Biochemist: The target is a HAD family hydrolase from Mycobacteriaceae: MSALRNSFWWDRADRAPHLEAVIFSLDAVLADPRADERPLAEAVWDLHCSGIRVAVVTGGHWQSVQRPVRDLLGDGAVEVLITGDEVNRPKPDPEVYRQALWQLGVRAADAIAVEDTAPGLRAAVGAGLTTVVVTTTRTAGNDFAGAAAVLPGYRHLSETRCRGLVLGAQRLSA

The starting minibinder is: MSEALREVLELVRRYLERGGSSEDFRELARLTQEAFRRSGGLYTPHEFFEIFLEAAEIALAEARRRAA

Co-folded model of the target and the binder:
Amino acid sequence: MSALRNSFWWDRADRAPHLEAVIFSLDAVLADPRADERPLAEAVWDLHCSGIRVAVVTGGHWQSVQRPVRDLLGDGAVEVLITGDEVNRPKPDPEVYRQALWQLGVRAADAIAVEDTAPGLRAAVGAGLTTVVVTTTRTAGNDFAGAAAVLPGYRHLSETRCRGLVLGAQRLSA
Amino acid sequence: MSEALREVLELVRRYLERGGSSEDFRELARLTQEAFRRSGGLYTPHEFFEIFLEAAEIALAEARRRAA
């Protein structure tokens, strides 16, 4: 198979990229019902109110994740939700992120992924996305090679940081 | 070649001819999603997305041959 399946190849540098969307993986958050989700919800709402489009990807099935995602993030902030039902190959295959980018209509260079697992990081990077990892105590020792940043919590994720990471990724990807 | 692949391939060819800007990609995504909806359930979402990726491989290979 060509390199095309591992990146969003038509992402040409016809202008400097800017942040249009953030794609969140919630697999670790949804697996832990005791996680304090307020910092995540605040980050998502901040991005949404700043005009940044938000998508969520998960390996779970629609019937299992629709309500928890709505309960965590509210109605209206999440534009695209990609579930395991909509993809054939699970993480670390990049399919789920490529699907999200297609449904958003956004090039990989104009988006970032926010991941919380090593397989998810590999999927997002394989889709050509600048990727931030937010660690938990359970994942802090994992190998996050390829991440543009590794953050100890969602309170460190902001519009300004996300925009800076997109610009920095452009200068590094030469 | 299926009718879906032929249609999507033509859309990708036009996208590449226009230079592939962010705005051009947004339009390509919209048009391919409309094509998916018109297919009336013939494809699952991931089956149609595979058609899109195949069309892109074909169109890019064509473009590379012309540049050589």
């Amino acid at each position: 198979m060509s390199a095309l399946r591992n990146s969003f190849w038509w992402d040409r540098a016809d202008r400097a990229p800017h942040l249009e969307a953030v794609i969140f993986s919630l697999d670790a958050v949804l697996a832990d019902p005791r996680a304090d989700e307020r910092p995540l919800a605040e980050a998502v709402w901040d991005l949404h109110c700043s005009g940044i489009r938000v998508a969520v990807v998960t390996g779970g099935h629609w019937q299992s994740v629709q309500r928890p995602v709505r309960d965590l993030l509210g109605d209206g902030a999440v534009e695209v939700l990609i579930t395991g039902d909509e993809v054939n190959r699970p993480k670390p295959d990049p399919e789920v992120y490529r699907q999200a980018l297609w449904q958003l209509g956004v090039r990989a260079a104009d988006a970032i992924a926010v991941e919380d697992t090593a397989p998810g990081l590999r999927a997002a990077v394989g889709a050509g996305l600048t990727t931030v990892v937010v660690t938990t105590t359970r994942t802090a020792g994992n190998d996050f090679a390829g991440a543009a940043a590794v953050l100890p919590g969602y309170r460190h994720l902001s519009e300004t940081r996300c925009r800076g990471l997109v610009l920095g990724a452009q200068r590094l990807s030469a | 070649m299926s009718e879906a692949l032929r249609e999507v391939l033509e859309l990708v060819r036009r996208y590449l001819e226009r230079g592939g800007s962010s705005e051009d990609f947004r339009e390509l995504a919209r048009l391919t999603q409309e094509a998916f909806r018109r297919s009336g359930g013939l494809y699952t979402p991931h089956e149609f997305f595979e058609i899109f990726l195949e069309a892109a491989e074909i169109a890019l290979a064509e473009a590379r041959r012309r540049a050589a």

Structural biologist: All structures and binding effects here are predicted from modelled interfaces, not measured.

Biochemist: Is the binder with L16Y and T32Q predicted to bind better, worse or the same?

Structural biologist: Worse, so the start stays. L16 in helix 1 only grazes target W9, but T32 in helix 2 sits against target W102 and hydrogen-bonds to it. Glutamine may be too long for that bond, though the variant has no reliable placement to check.

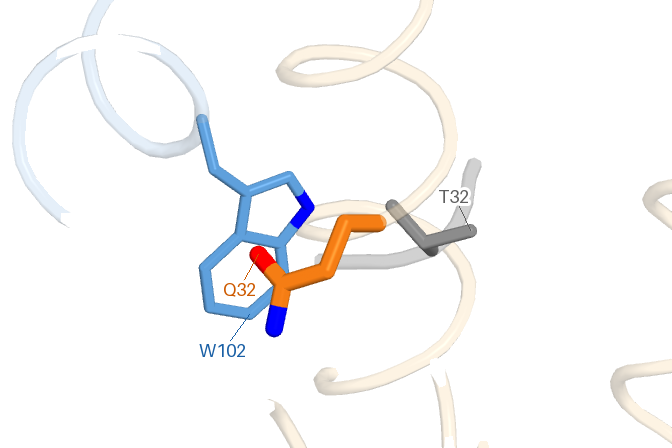
T32Q near target W102, overlaid on the earlier pose, with the old side chain gray, the new one orange and target residues blue. Dashes in these pictures mark polar contacts in a single prediction; the text counts only contacts that most of the models share.

Biochemist: Are S21Y, R26Q and H46L a predicted upgrade?

Structural biologist: No, a downgrade, with an uncertain pose. Loop residue S21 has little contact, R26 in helix 2 forms a salt bridge with target E20, and H46 in helix 3 rests on target V87 and N88. Losing the arginine's charge or the histidine's polarity could matter.

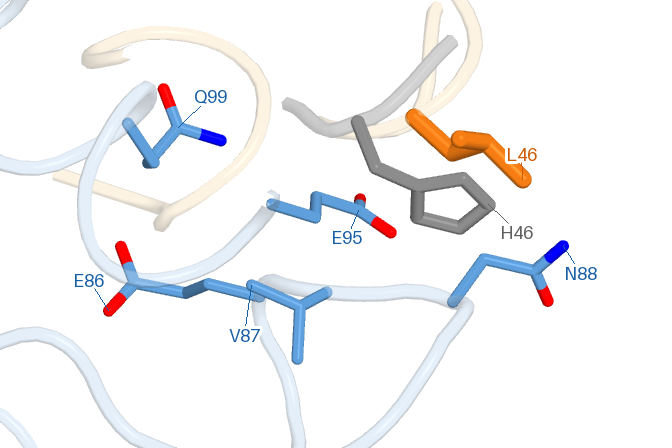
H46L overlaid on the earlier pose, near target V87 and N88.

Biochemist: Would you label Q33N with H46E a predicted gain, loss or neutral?

Structural biologist: Loss. Q33 in helix 2 hydrogen-bonds to the backbone of target W102 and Q103. Asparagine shortens its reach, while glutamate at 46 might be repelled by target E86. Neither explanation can be checked, as the pose is unresolved.

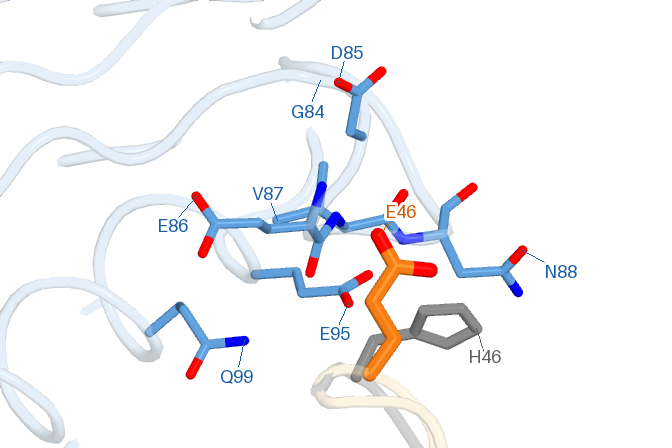
H46E overlaid on the earlier pose, near target E86, V87 and N88.

Biochemist: Are F49T and L60R expected to favour binding or disfavour it?

Structural biologist: Disfavour it, and no clear pose emerges. Both sit in helix 3, where L60 just brushes target L4 but F49 lies against target R98, Q99 and W102. Threonine probably cannot cover that surface.

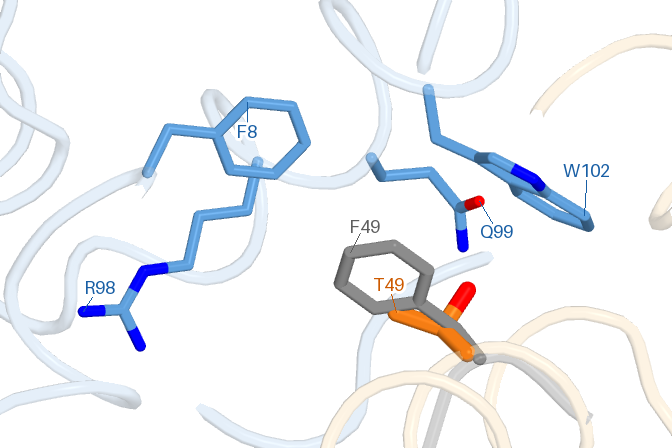
F49T overlaid on the earlier pose, near target R98, Q99 and W102.

Biochemist: Predicted gain, loss or no change from F49Y and E50L?

Structural biologist: Loss. Tyrosine keeps the ring but adds a hydroxyl to accommodate. Leucine removes the neighbouring E50's salt bridge with target R89, along with its possible repulsion from target E95. The new contacts cannot be trusted.

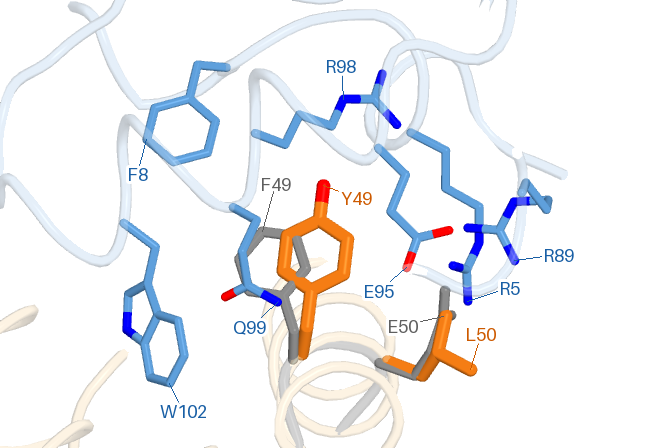
F49Y and E50L overlaid on the earlier pose, near target R89, E95 and W102.

Biochemist: Should F52Y, A56K and E57G count as a predicted gain of binding?

Structural biologist: No, a loss, so the starting design still leads. Along helix 3, F52 meets target W102, A56 meets target L4 and W9, and E57 hydrogen-bonds to target S2. Lysine may crowd the site and glycine cannot make that side-chain bond, but the placement is uncertain.

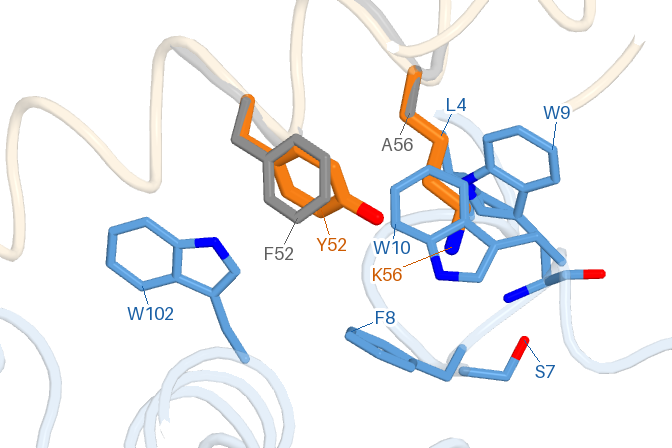
A56K and F52Y overlaid on the earlier pose, near target L4, W9 and W102.

Biochemist: With G19A and L53E, is the prediction better, worse or the same?

Structural biologist: Far better, and both carry forward. In helix 3, L53 hardly reaches target L4, whereas glutamate forms a salt bridge with target R98, plausibly a better use of the position. Loop residue 19 loses its backbone hydrogen bond to target R12. The binder's G20 backbone now bonds to target R107, while its S22 stops bonding to R107 and D110.

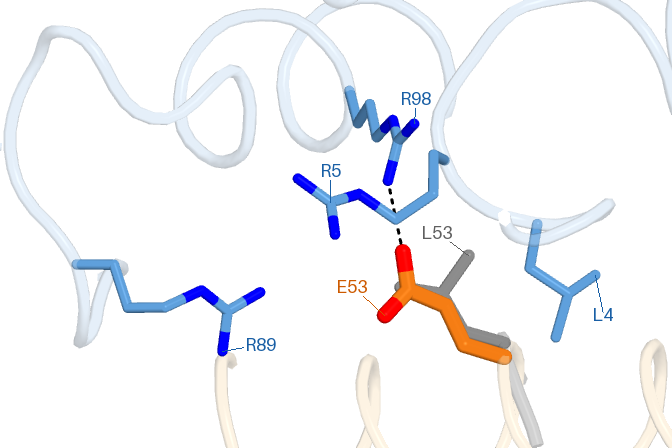
L53E with target L4, R5, R89 and R98.

Biochemist: Are P45K, H46S and A56G a predicted upgrade on that design?

Structural biologist: Yes, and all three carry forward. In helix 3, P45 merely rests on target E86, while lysine forms a salt bridge with it and touches target Q103. Serine trades histidine's packing for a hydrogen bond to target N88, and G56 largely withdraws from target W9. The polar pairings probably help, though the credit cannot be divided.

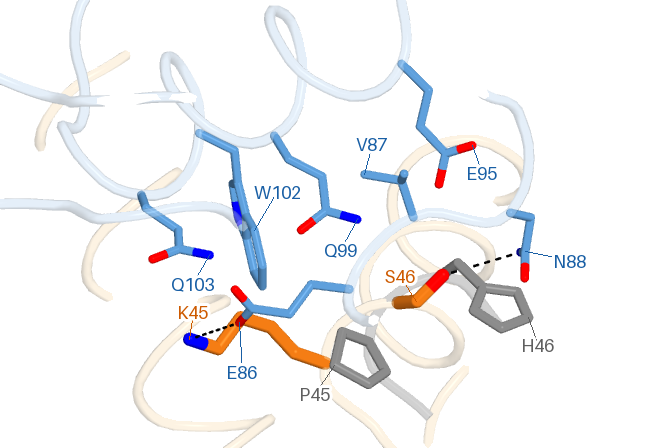
H46S and P45K with target E86, N88 and Q103.

Biochemist: How would you label T32N with F52M, in predicted binding?

Structural biologist: A large loss, without a dependable pose. In the best design so far, T32 hydrogen-bonds to target W102, and F52 contacts target W9, W10 and W102. Changing both may unsettle the fit around these tryptophans.

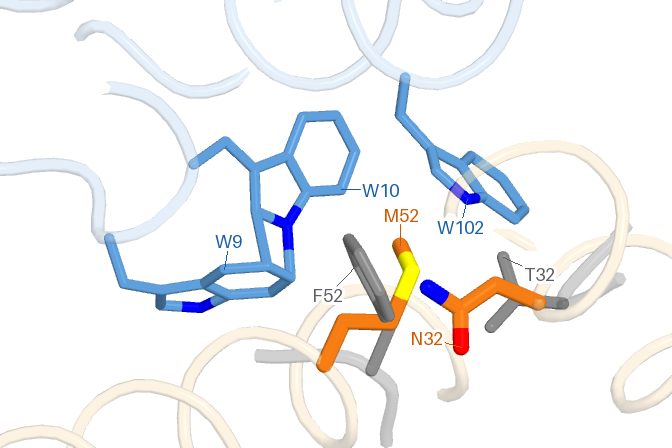
F52M and T32N with target W9, W10 and W102.

Biochemist: Do Y15F and F25Y favour binding in the prediction?

Structural biologist: They strongly disfavour it. At 15, in helix 1, phenylalanine still meets target W9 and W10 but loses tyrosine's hydrogen bonds to the W10 backbone and R12. At 25, in helix 2, tyrosine keeps the contacts with target W10 and G105 to R107. The missing hydroxyl at 15 is a suspect, though the added one could also hurt.

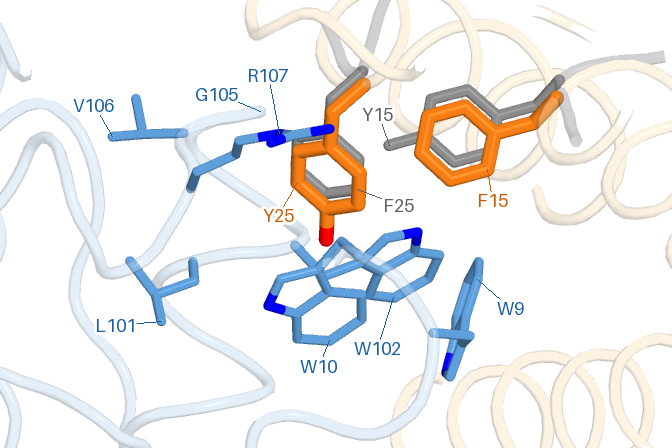
F25Y and Y15F with target W9, W10 and G105 to R107.

Biochemist: Is a gain, loss or no change expected from Y15A and E53D?

Structural biologist: A loss. Aspartate keeps the salt bridge with target R98, but alanine retains only contact with target W10. Other binder residues rearrange around W10, which may explain why removing the whole ring costs less than the previous pair.

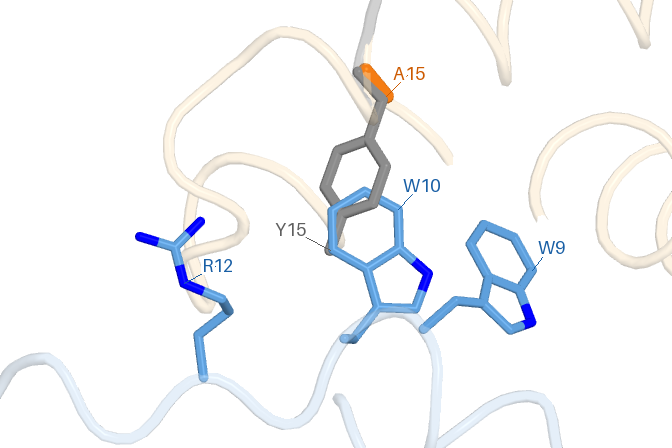
Y15A with target W9, W10 and R12.

Biochemist: Should A29N, F49N and L60W be considered a predicted gain?

Structural biologist: No, a large loss, with no settled pose. A29 in helix 2 skims target W102 and G105, and L60 skims target W9, so larger residues might clash. Asparagine at 49 also removes a ring spanning target W10, R98, Q99 and W102.

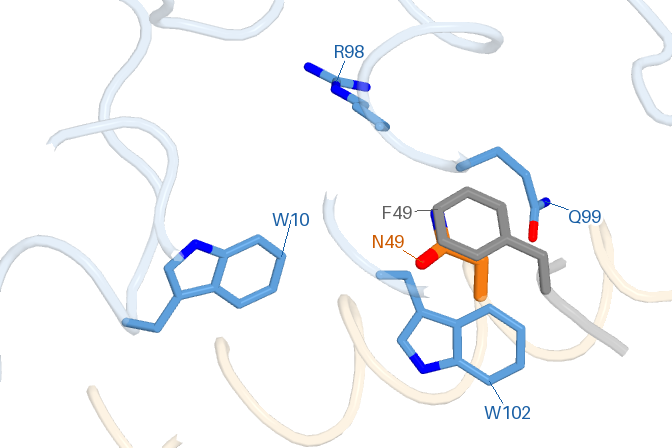
F49N with target W10, R98, Q99 and W102.

Biochemist: Do L16N and F25L model better, worse or the same?

Structural biologist: Worse. Asparagine gives up most of L16's contact with target R12, and the binder's Y15 loses its bond to the target W10 backbone. Leucine reaches the same target residues as F25, though perhaps less fully.

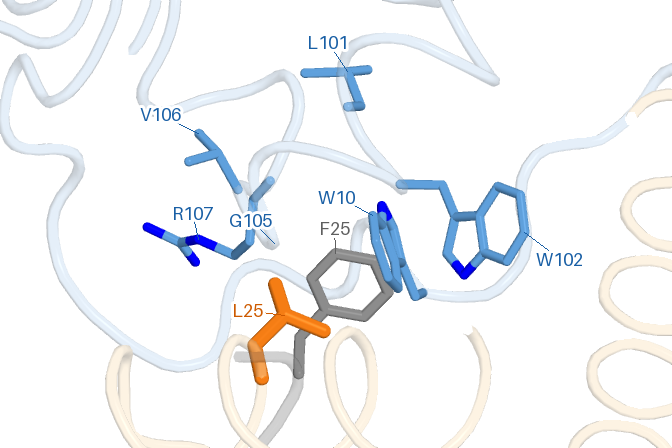
F25L with target W10, G105, V106 and R107.

Biochemist: Are Y15M and E53M an upgrade in predicted binding?

Structural biologist: No, a large downgrade. M15 makes no lasting contact, and M53 swaps the salt bridge with target R98 for contact with target W9. Flexible, nonpolar chains seem poor substitutes for these polar groups.

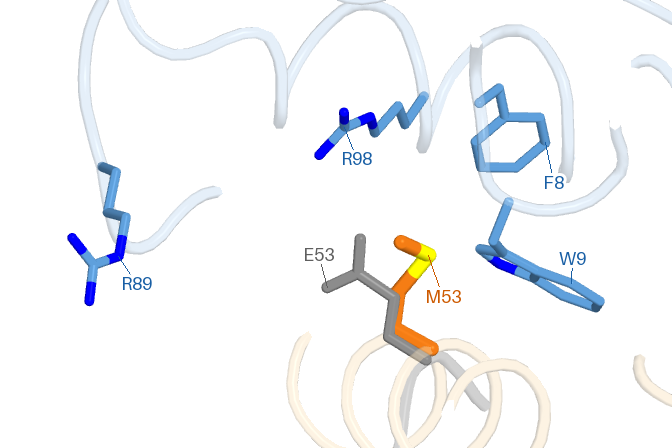
E53M with target F8, W9, R89 and R98.

Biochemist: What is the predicted label for S21Y with F52V: gain, loss or neutral?

Structural biologist: A large loss. S21 grazes target R107, and tyrosine finds no stable partner. Valine keeps target W102 but exchanges W9 and W10 for F8. The binder shifts, and its Y15 loses W9 and the W10 backbone bond. Valine may be too short here.

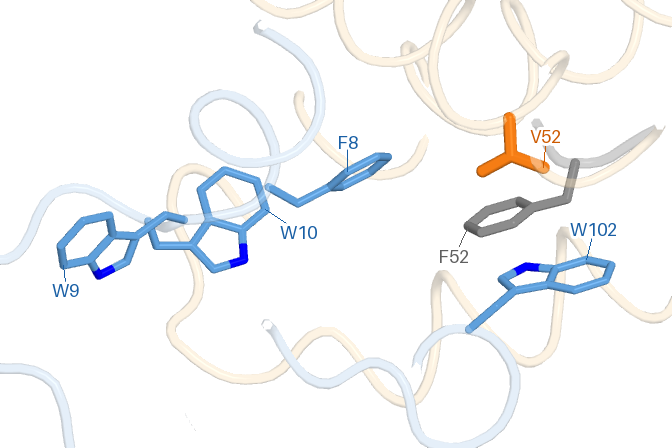
F52V with target F8, W9, W10 and W102.

Biochemist: Are Q33N and F52L predicted to favour or disfavour binding?

Structural biologist: They strongly favour it, and both carry forward. N33 keeps glutamine's grip on target W102 and adds a hydrogen bond to Q103. L52 gives up the ring's packing against target W9 and W10 but keeps W102, and its backbone bonds to W9. The binder's A29 and F36 close in on W102, perhaps outweighing the lost bridge from its E53 to target R98. So Q33N's earlier loss may reflect H46E or the different background.

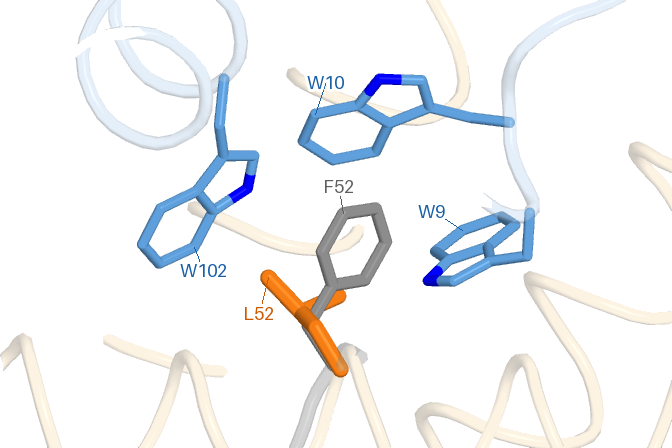
F52L with target W9, W10 and W102.

Biochemist: Gain, loss or no change in the prediction from F48Y and L60A?

Structural biologist: A large loss. Y48 in helix 3 meets target W102 as phenylalanine does, but alanine loses the contact L60 now has with target W9. The binder's N33 loses its bond to the W102 backbone, and its F36 leaves W102. Salt bridges regained with target R89 and R98 apparently cannot compensate.

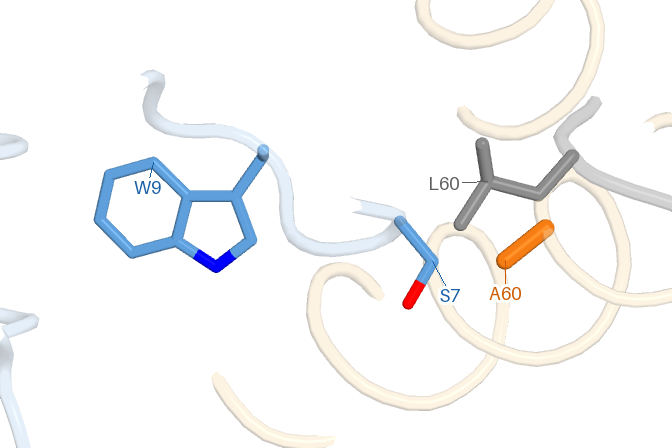
L60A with target S7 and W9.

Biochemist: Should L52I with L60G count as a predicted gain?

Structural biologist: No, another large loss. Isoleucine touches target W9 and W102 but lacks L52's backbone bond to W9, and G60 leaves W9 altogether. The same N33 and F36 contacts disappear despite a restored bridge to target R98. Shrinking L60 is the common factor, though it never changes alone.

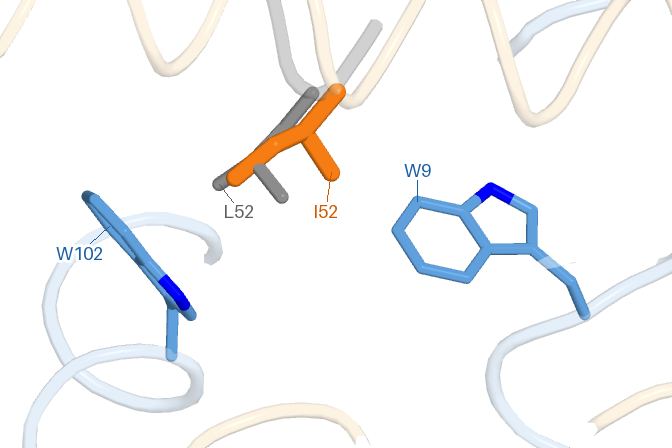
L52I with target W9 and W102.

Biochemist: Which design is best overall?

Structural biologist: The one carrying G19A, P45K, H46S, L53E, A56G, Q33N and F52L. It has a confidently modelled interface and is predicted to bind far better than the start: MSEALREVLELVRRYLERAGSSEDFRELARLTNEAFRRSGGLYTKSEFFEILEEAGEIALAEARRRAA

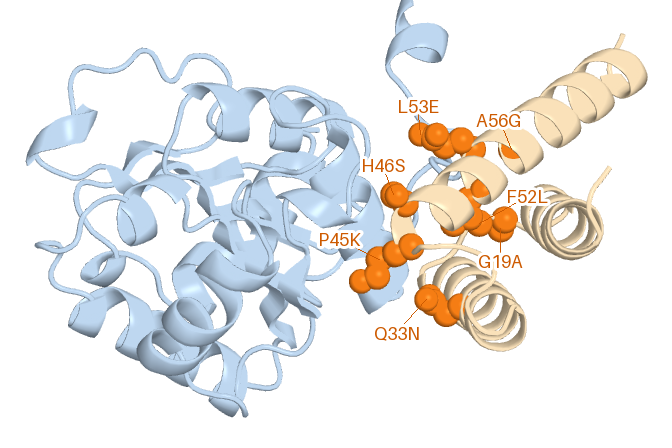
The final complex, with the target pale blue, the binder pale orange and side chains that differ from the start as orange spheres.

Biochemist: What does this target want from a binder?

Structural biologist: The predictions favour enclosing its tryptophans. Target W102 is surrounded by the binder's hydrophobic A29, F36, F48, F49 and L52, with short polar T32 and N33 supplying hydrogen bonds. Target W9 suits nonpolar V12, L28 and L60. Tyrosine at binder position 15 offers both a ring and hydrogen bonding near target W10 and R12, while F25 covers target W10 and G105 to R107.

Around that core, the predictions favour complementary polar groups: lysine at 45 for target E86, serine at 46 beside N88, arginine at 26 for E20, and glutamate at 53, which ends up paired with R89.

They argue against replacing Y15, T32 or F49, shrinking L60, putting valine or isoleucine at 52, or trading tryptophan contacts for salt bridges. Every round changes several residues together, so each preference remains an inference.